Mutations in a nanobody designed against a HigA family antidote protein

The target is an addiction module antidote protein of the HigA family, from Pseudidiomarina.

Target sequence: MTKQFKPTIKRRIRHPGEIFKQQFIVRYNLKIQDAANKLHINRVQLSRFLNGHDAVTVTLARKLEVATNVSAEYWLNRQARFNLHEAQRQQHEVQAESLFG

Starting nanobody, numbered sequentially like the target: EVQLVESGGGLVEAGGSLRLSCVASGLTSSIGAMAWFRQVPGQEREFVSHIILRAGWTYYADSVKGRFTISRDNAKNAMYLQMNELKPDDTAVYYCAAQRVGSGGLLAASGYAFWGQGTQVTVSS

Predicted structure:
Amino acid sequence: MTKQFKPTIKRRIRHPGEIFKQQFIVRYNLKIQDAANKLHINRVQLSRFLNGHDAVTVTLARKLEVATNVSAEYWLNRQARFNLHEAQRQQHEVQAESLFG
Amino acid sequence: EVQLVESGGGLVEAGGSLRLSCVASGLTSSIGAMAWFRQVPGQEREFVSHIILRAGWTYYADSVKGRFTISRDNAKNAMYLQMNELKPDDTAVYYCAAQRVGSGGLLAASGYAFWGQGTQVTVSS
């Protein structure tokens, strides 16, 4: 019996900027400046978002919903999932105690 | 609830033109994007074009780019597909579809909650 190959078992959590880049910028062959114009943000802000350097704010999430029809909640949730995954991957410890002794 | 009604299909010779219409009624403020799909019997529905209503972004399948134009008239809650330079391969049932605000999945039929009944377009050679 041949061993089953599992090529995708380590799927990482993508930054929402990477999701927007792949599903909209690349897929629709959009120029960065044109996308920035539609989002009403400057090109530098968009570039930082696409490269995972800036987090999704509520304002940006609402702009993304208008431009893509993907909900603002989706974008914010993806940011939160990315942030939690990064903290776990980097083994950041937090100080807290149980409320239930 | 949203209702979609297509019209404008018919028989046309290759190289000709047709204009399809889709009128939306009901809770139309809940619609975030509208699209045209087409289907040949025995095949999956094929994406043709969409428009994101609030941003105005339009997109076309490669097979129709340059020949088809999607547009809308907000006052009439209507969407149109102008089809020029029609080819026999464009023969299909054309469906109007709409997705709710925030739904996403603009290129896939599964992303659309509301559908019209379809209108037949037949292009003879």
């Amino acid at each position: 019996m041949t061993k089953q190959f599992k090529p995708t078992i380590k799927r990482r959590i993508r930054h929402p900027g990477e999701i927007f880049k792949q599903q909209f910028i690349v897929r629709y062959n959009l120029k960065i400046q044109d996308a920035a114009n539609k989002l009403h943000i400057n090109r530098v802000q968009l570039s930082r978002f696409l490269n995972g350097h800036d987090a999704v704010t509520v304002t940006l999430a609402r702009k993304l919903e208008v431009a893509t029809n993907v909900s603002a909640e989706y974008w914010l949730n993806r940011q939160a999932r990315f942030n939690l995954h990064e903290a776990q991957r980097q083994q950041h410890e937090v100080q807290a105690e149980s409320l239930f002794g | 609830e949203v209702q979609l009604v297509e019209s404008g299909g018919g028989l046309v010779e290759a190289g000709g033109s047709l204009r399809l219409s889709c009128v939306a009624s009901g809770l139309t403020s809940s619609i975030g994007a509208m699209a045209w799909f087409r289907q040949v019997p025995g095949q999956e529905r094929e994406f043709v074009s969409h428009i994101i209503l609030r941003a105005g972004w339009t997109y076309y399948a490669d097979s129709v780019k340059g020949r088809f134009t999607i547009s809308r008239d907000n006052a009439k809650n209507a969407m149109y597909l102008q089809m020029n330079e029609l080819k026999p391969d464009d023969t299909a049932v054309y469906y109007c579809a709409a997705q709710r605000v925030g739904s996403g999945g603009l290129l896939a039929a599964s992303g659309y909650a509301f559908w019209g009944q379809g209108t037949q377009v037949t292009v003879s050679s």

All structures and binding outcomes described here come from computation, and none has been measured.

The first round makes R54I/A55Y in the nanobody's CDR2. Arg54 forms a salt bridge with target Glu65 and rests against Val66, while Ala55 lies on target Ala67 and hydrogen-bonds through its backbone to Lys38. The modelled interaction gets much weaker, and the nanobody cannot be placed reliably. A branched side chain and a large ring may crowd this helical surface, though their effects cannot be separated.

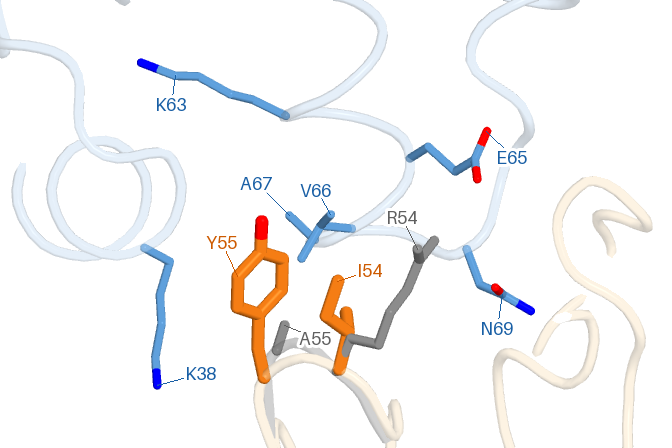
R54I/A55Y laid onto the earlier pose near target Lys38, Glu65, Val66 and Ala67, with old side chains gray, new ones orange and target residues blue. Each close-up shows one of several predicted models, with close polar atoms joined by dashes; the text goes by what most predictions agree on, which may be fewer bonds.

Round two, again from the starting design, tries G32M/G104S. Gly32 in CDR1 grazes target Asn69, and Gly104 in CDR3 shares a backbone hydrogen bond with the same residue. The result is a far weaker modelled interaction, with no dependable pose. Glycine fits tight spaces and unusual turns, so either replacement could disturb the loops around that asparagine.

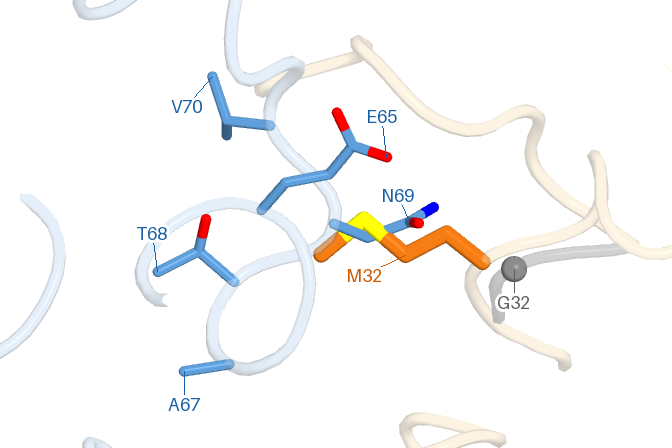
G32M laid onto the earlier pose beside target Thr68, Asn69 and Val70.

Next comes W57E/L106V. Trp57 in CDR2 lies against target Leu30, Lys38 and Ala67, and Leu106 in CDR3 lightly brushes target Phe24, Tyr28 and Thr68. The modelled interaction weakens sharply, leaving the binding position uncertain. A charged glutamate is probably a poor substitute for an indole on this largely nonpolar patch, although the shorter valine may also contribute.

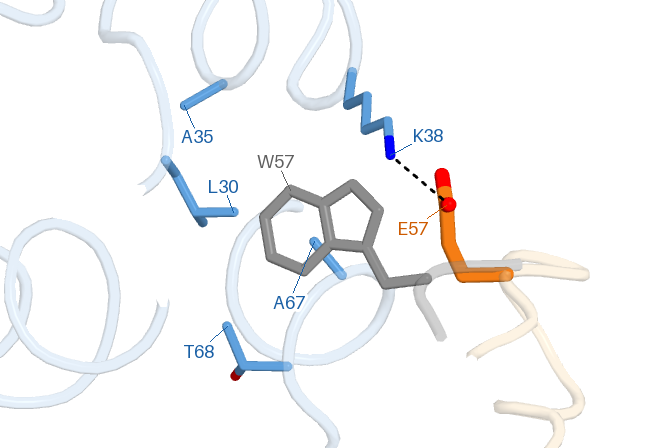
W57E with target Leu30, Ala35, Lys38, Ala67 and Thr68.

In round four, G32K/R54K places lysines at the glycine beside target Asn69 and at the arginine paired with target Glu65. Again the modelled interaction is much weaker, and no convincing complex emerges. Lys54 preserves the positive charge, which makes the long side chain at position 32 the likelier cause.

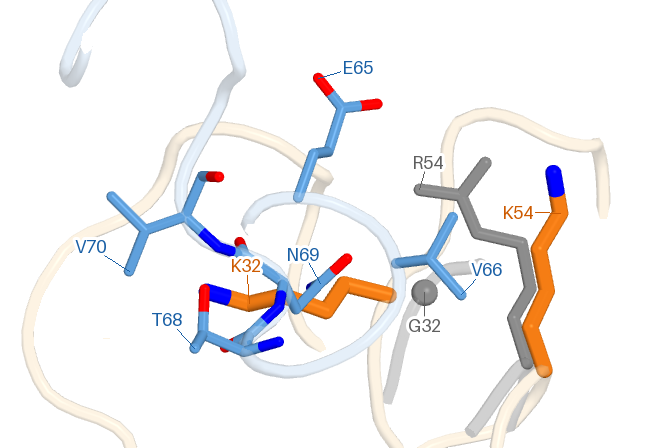
G32K/R54K laid onto the earlier pose near target Glu65, Val66 and Asn69.

Round five introduces T58V/S103A. Thr58 in CDR2 has no lasting contact with the target, while Ser103 in CDR3 hydrogen-bonds backbone to backbone with target Asn69. The modelled interaction gets stronger, making this the best design so far. Ala103 keeps the backbone bond, Val58 just reaches target Tyr28, and nanobody Trp57 gains contact with target Phe20. Both mutations remove a hydroxyl, and one or both may help the loops settle against the target.

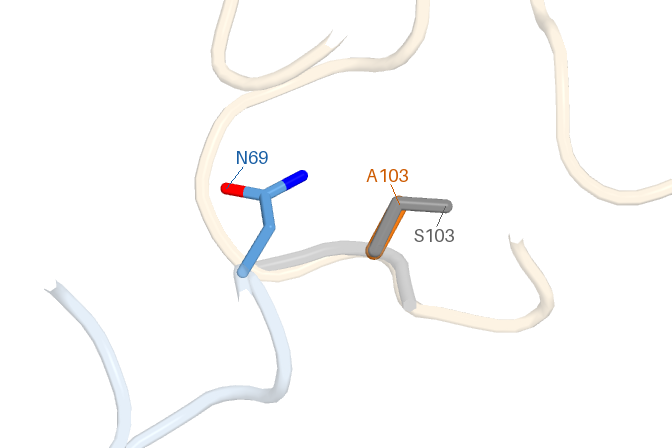
S103A beside target Asn69.

On this new background, round six tests R54A/A55S. Arg54 contacts target Val66 and binds Glu65 through both a salt bridge and a hydrogen bond to its backbone. Ala55 touches target Ala67 and bonds to Lys38. The modelled interaction becomes much stronger, and both mutations are carried forward. Ala54 gives up the bonds to Glu65 but stays on Val66. Ser55 keeps the earlier contacts, packs against Lys38 and adds a hydrogen bond to the backbone of Ala67. The salt bridge is evidently dispensable here, and a close fit of small residues may be worth more, though neither mutation is tested alone.

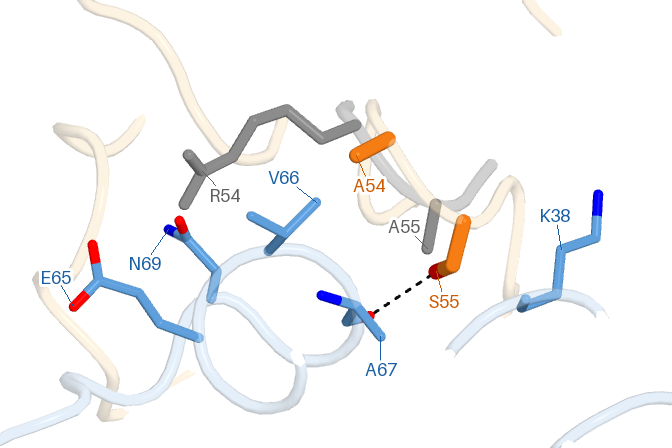
R54A/A55S with target Lys38, Glu65, Val66 and Ala67.

Round seven makes the single mutation S30N, at a CDR1 serine with no persistent target contact. The modelled interaction is essentially unchanged, and the serine stays. Asn30 also fails to engage the target, as might be expected of a swap between small polar residues away from the interface.

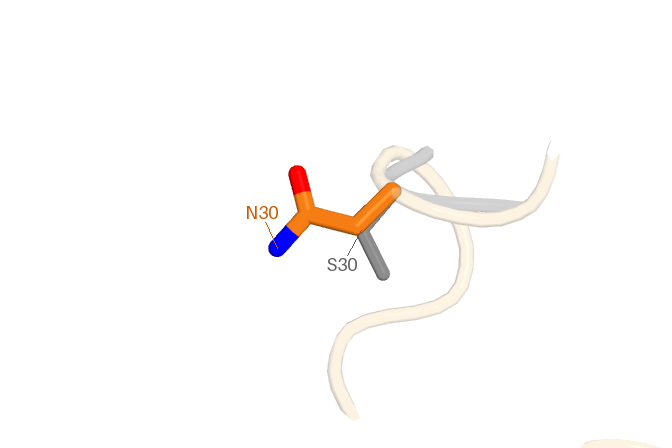
S30N, with no target residue near enough to be drawn.

A54M/A103T then enlarges two nanobody alanines, one resting on target Val66 and the other bonded through its backbone to target Asn69. This greatly weakens the modelled interaction. Met54 and Thr103 retain those same contacts, so the contacts do not explain the loss. Extra bulk at either site may strain the fit.

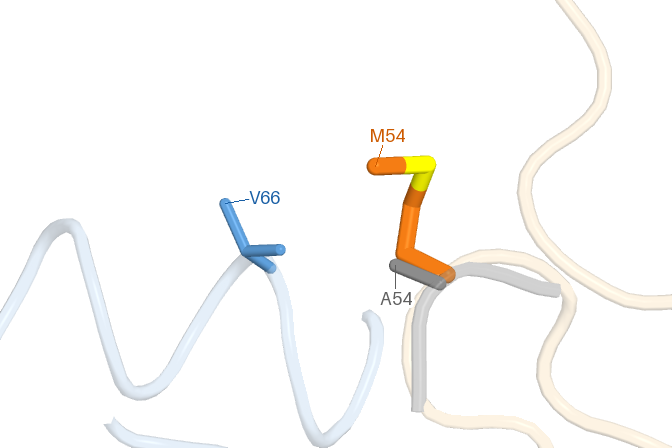
A54M against target Val66.

Round nine returns to the best design so far with G32D alone, replacing the glycine that skims target Asn69. The modelled interaction is far weaker, and no pose can be trusted. Here position 32 is sufficient to cause the loss. Since uncharged methionine and positive lysine accompanied similar losses, limited space or a need for glycine's flexibility seems a better explanation than charge.

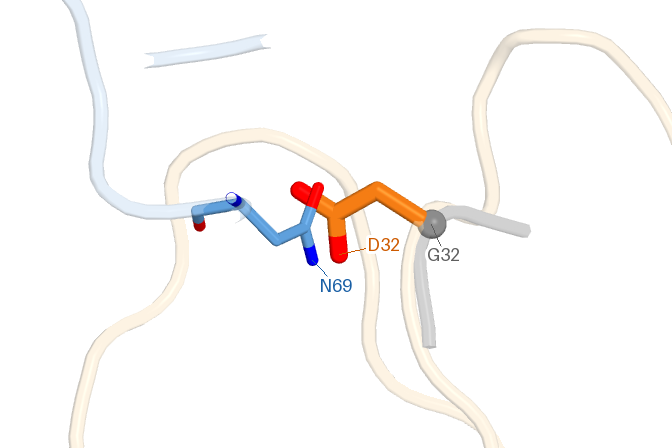
G32D laid onto the earlier pose next to target Asn69.

The tenth round combines G32Q/L106N. Gly32 sits at the edge of target Asn69, and Leu106 now packs against target Phe24. A large drop in the strength of the modelled interaction follows, with no well-defined placement. An amide is a poor match for a phenyl ring, but the loss of Gly32 could account for the result by itself.

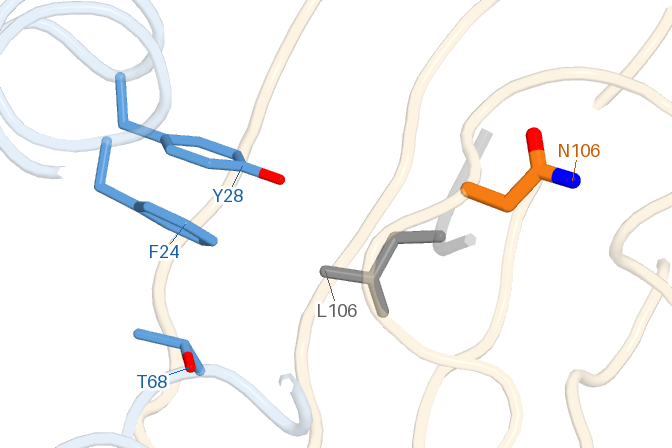
L106N with target Phe24, Tyr28 and Thr68.

G32Y/G102S alters two nanobody glycines near target Asn69, the first touching it faintly and the second bonding to it through the backbone. The modelled interaction again gets much weaker, and the complex is unresolved. Tyrosine probably cannot be accommodated at position 32, which leaves the effect of Ser102 unknown.

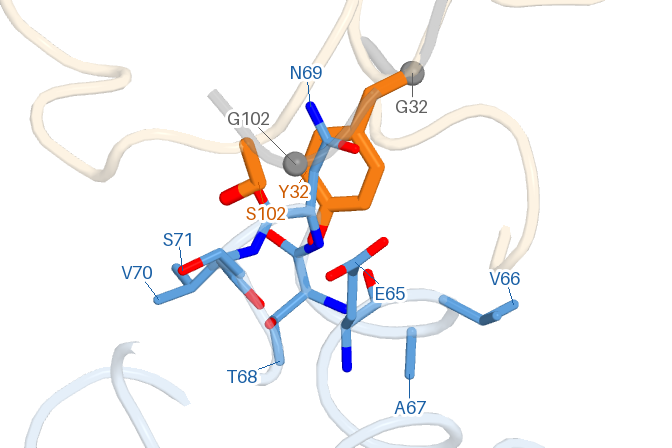
G32Y/G102S laid onto the earlier pose along target Glu65 to Ser71.

Round twelve tests L107F in CDR3, where the leucine makes only glancing contact with target Arg27. The modelled interaction strengthens, and this becomes the best design so far. Phe107 packs against both Arg27 and Tyr28 of the target. Its broad, flat ring probably covers the arginine and the neighbouring aromatic side chain more fully than leucine can.

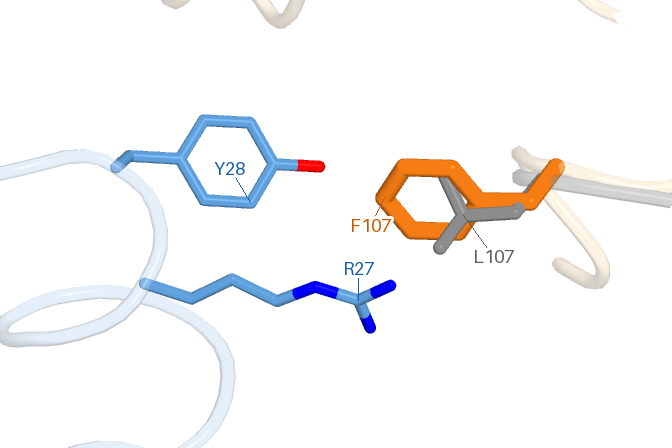
L107F with target Arg27 and Tyr28.

In round thirteen, Q99T/G104L changes two CDR3 residues that hydrogen-bond to target Asn69, Gly104 doing so backbone to backbone. The modelled interaction comes out weaker. Thr99 hardly reaches Asn69, and Leu104 trades its bond for contacts with target Gln23, Phe24 and Tyr74. Elsewhere in the loop, Val101 packs against target Glu65 and Ser71, Gly102 changes its bonding to Asn69, and Leu106 leaves Phe24. The loop appears to rearrange, with the new packing failing to repay what is lost.

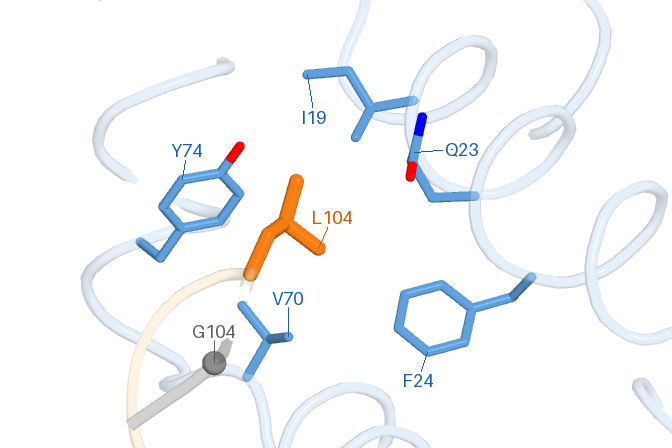
G104L with target Gln23, Phe24 and Tyr74, the old binder laid onto the new pose.

Round fourteen applies V101A/F107L to the best design so far. Val101 lightly touches target Glu65 and Asn69, while Phe107 covers target Arg27 and Tyr28. The modelled interaction weakens. Ala101 keeps only a faint contact with Asn69, and Leu107 only one with Arg27. Undoing the gain from phenylalanine may be enough to explain this, so the role of Val101 remains open.

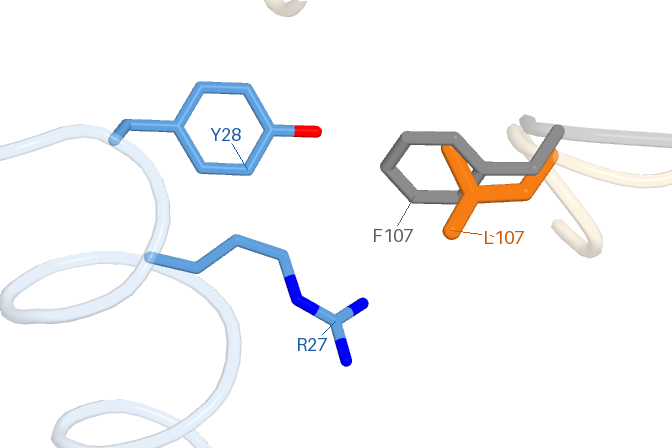
F107L with target Arg27 and Tyr28.

The following pair is G32A/I52D, at the glycine bordering target Asn69 and a CDR2 isoleucine that lies against target Tyr28 and Thr68. The modelled interaction is greatly weakened, and no reliable pose is found. Burying an aspartate in place of isoleucine would be costly. Even a methyl group may be too much at position 32, but this pair cannot establish that.

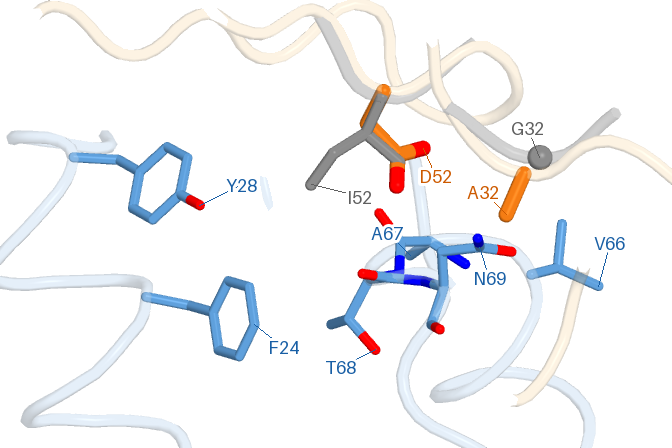
G32A/I52D laid onto the earlier pose near target Tyr28, Thr68 and Asn69.

Round sixteen makes I52Y/W57F. Ile52 contacts target Tyr28 and Thr68, and Trp57 by now spans target Phe20, Phe24, Tyr28, Leu30, Ala35, Lys38 and Ala67. The outcome is a much weaker modelled interaction without a credible binding position. Both new residues are aromatic, suggesting that shape matters as well as hydrophobicity: tyrosine may overfill one site, or phenylalanine underfill the other.

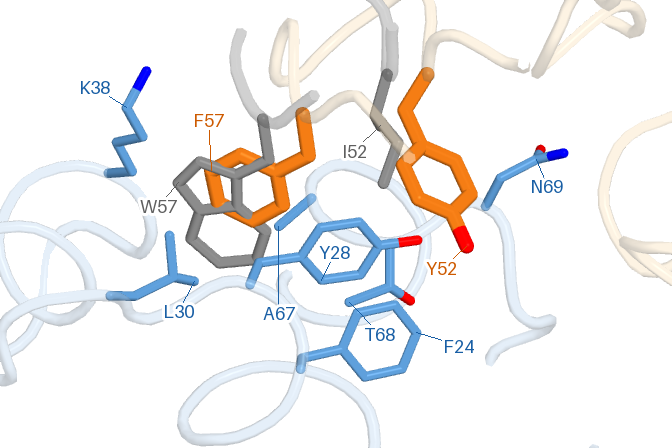
I52Y/W57F with target Phe24, Tyr28, Leu30, Lys38, Ala67 and Thr68.

Round seventeen tries G102N, at the CDR3 glycine whose backbone bonds to target Asn69. The modelled interaction gets weaker. Asn102 keeps that bond, adds one to target Glu65 and packs against Glu65 and Ser71, while nanobody Ser55 loses its packing on target Lys38. The added contacts may come at the price of a strained loop or a small shift of the whole nanobody.

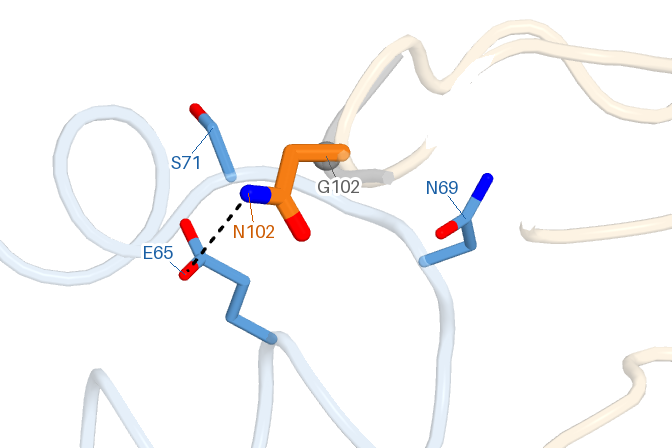
G102N with target Glu65, Asn69 and Ser71.

The best design overall is the one from round twelve, carrying R54A/A55S/T58V/S103A/L107F. Its modelled interaction is much stronger than that of the starting nanobody, and its interface is predicted with confidence.

Final sequence: EVQLVESGGGLVEAGGSLRLSCVASGLTSSIGAMAWFRQVPGQEREFVSHIILASGWVYYADSVKGRFTISRDNAKNAMYLQMNELKPDDTAVYYCAAQRVGAGGLFAASGYAFWGQGTQVTVSS

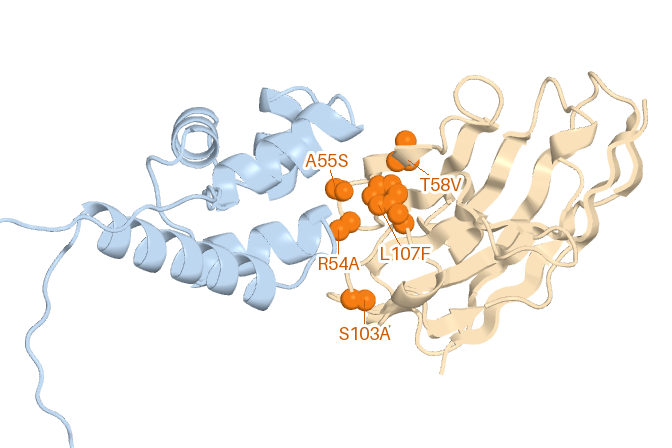
The final complex, with the target pale blue, the nanobody pale orange and side chains that differ from the start as orange spheres.

On the target's helical surface, the predictions favor well-fitted hydrophobic and aromatic side chains. Nanobody Trp57 covers the patch between target Phe20, Leu30 and Ala67, with Ile52 on target Tyr28 and Thr68 and Leu106 on target Phe24. Phe107 outperforms leucine against target Arg27 and Tyr28, which nanobody Tyr59 also contacts, and nanobody His50 hydrogen-bonds to Tyr28. Beside target Lys38, Val66 and Ala67, the favored pair is small: Ala54 for packing and Ser55 for hydrogen bonding.

At the target's Asn69 loop, the predictions favor hydrogen bonds from nanobody Gln99 and the backbones of Arg100, Gly102 and Gly104, with a compact alanine at position 103 and glycine kept at position 32. They argue against replacing Gly32 or Gly102 and, less directly because the mutations come in pairs, against bulk at nanobody positions 54, 55, 103 and 104 or charged and polar substitutes at 52, 57 and 106. A bond to target Glu65 is not needed for the strongest predicted interaction, and extra contacts bring no assured gain.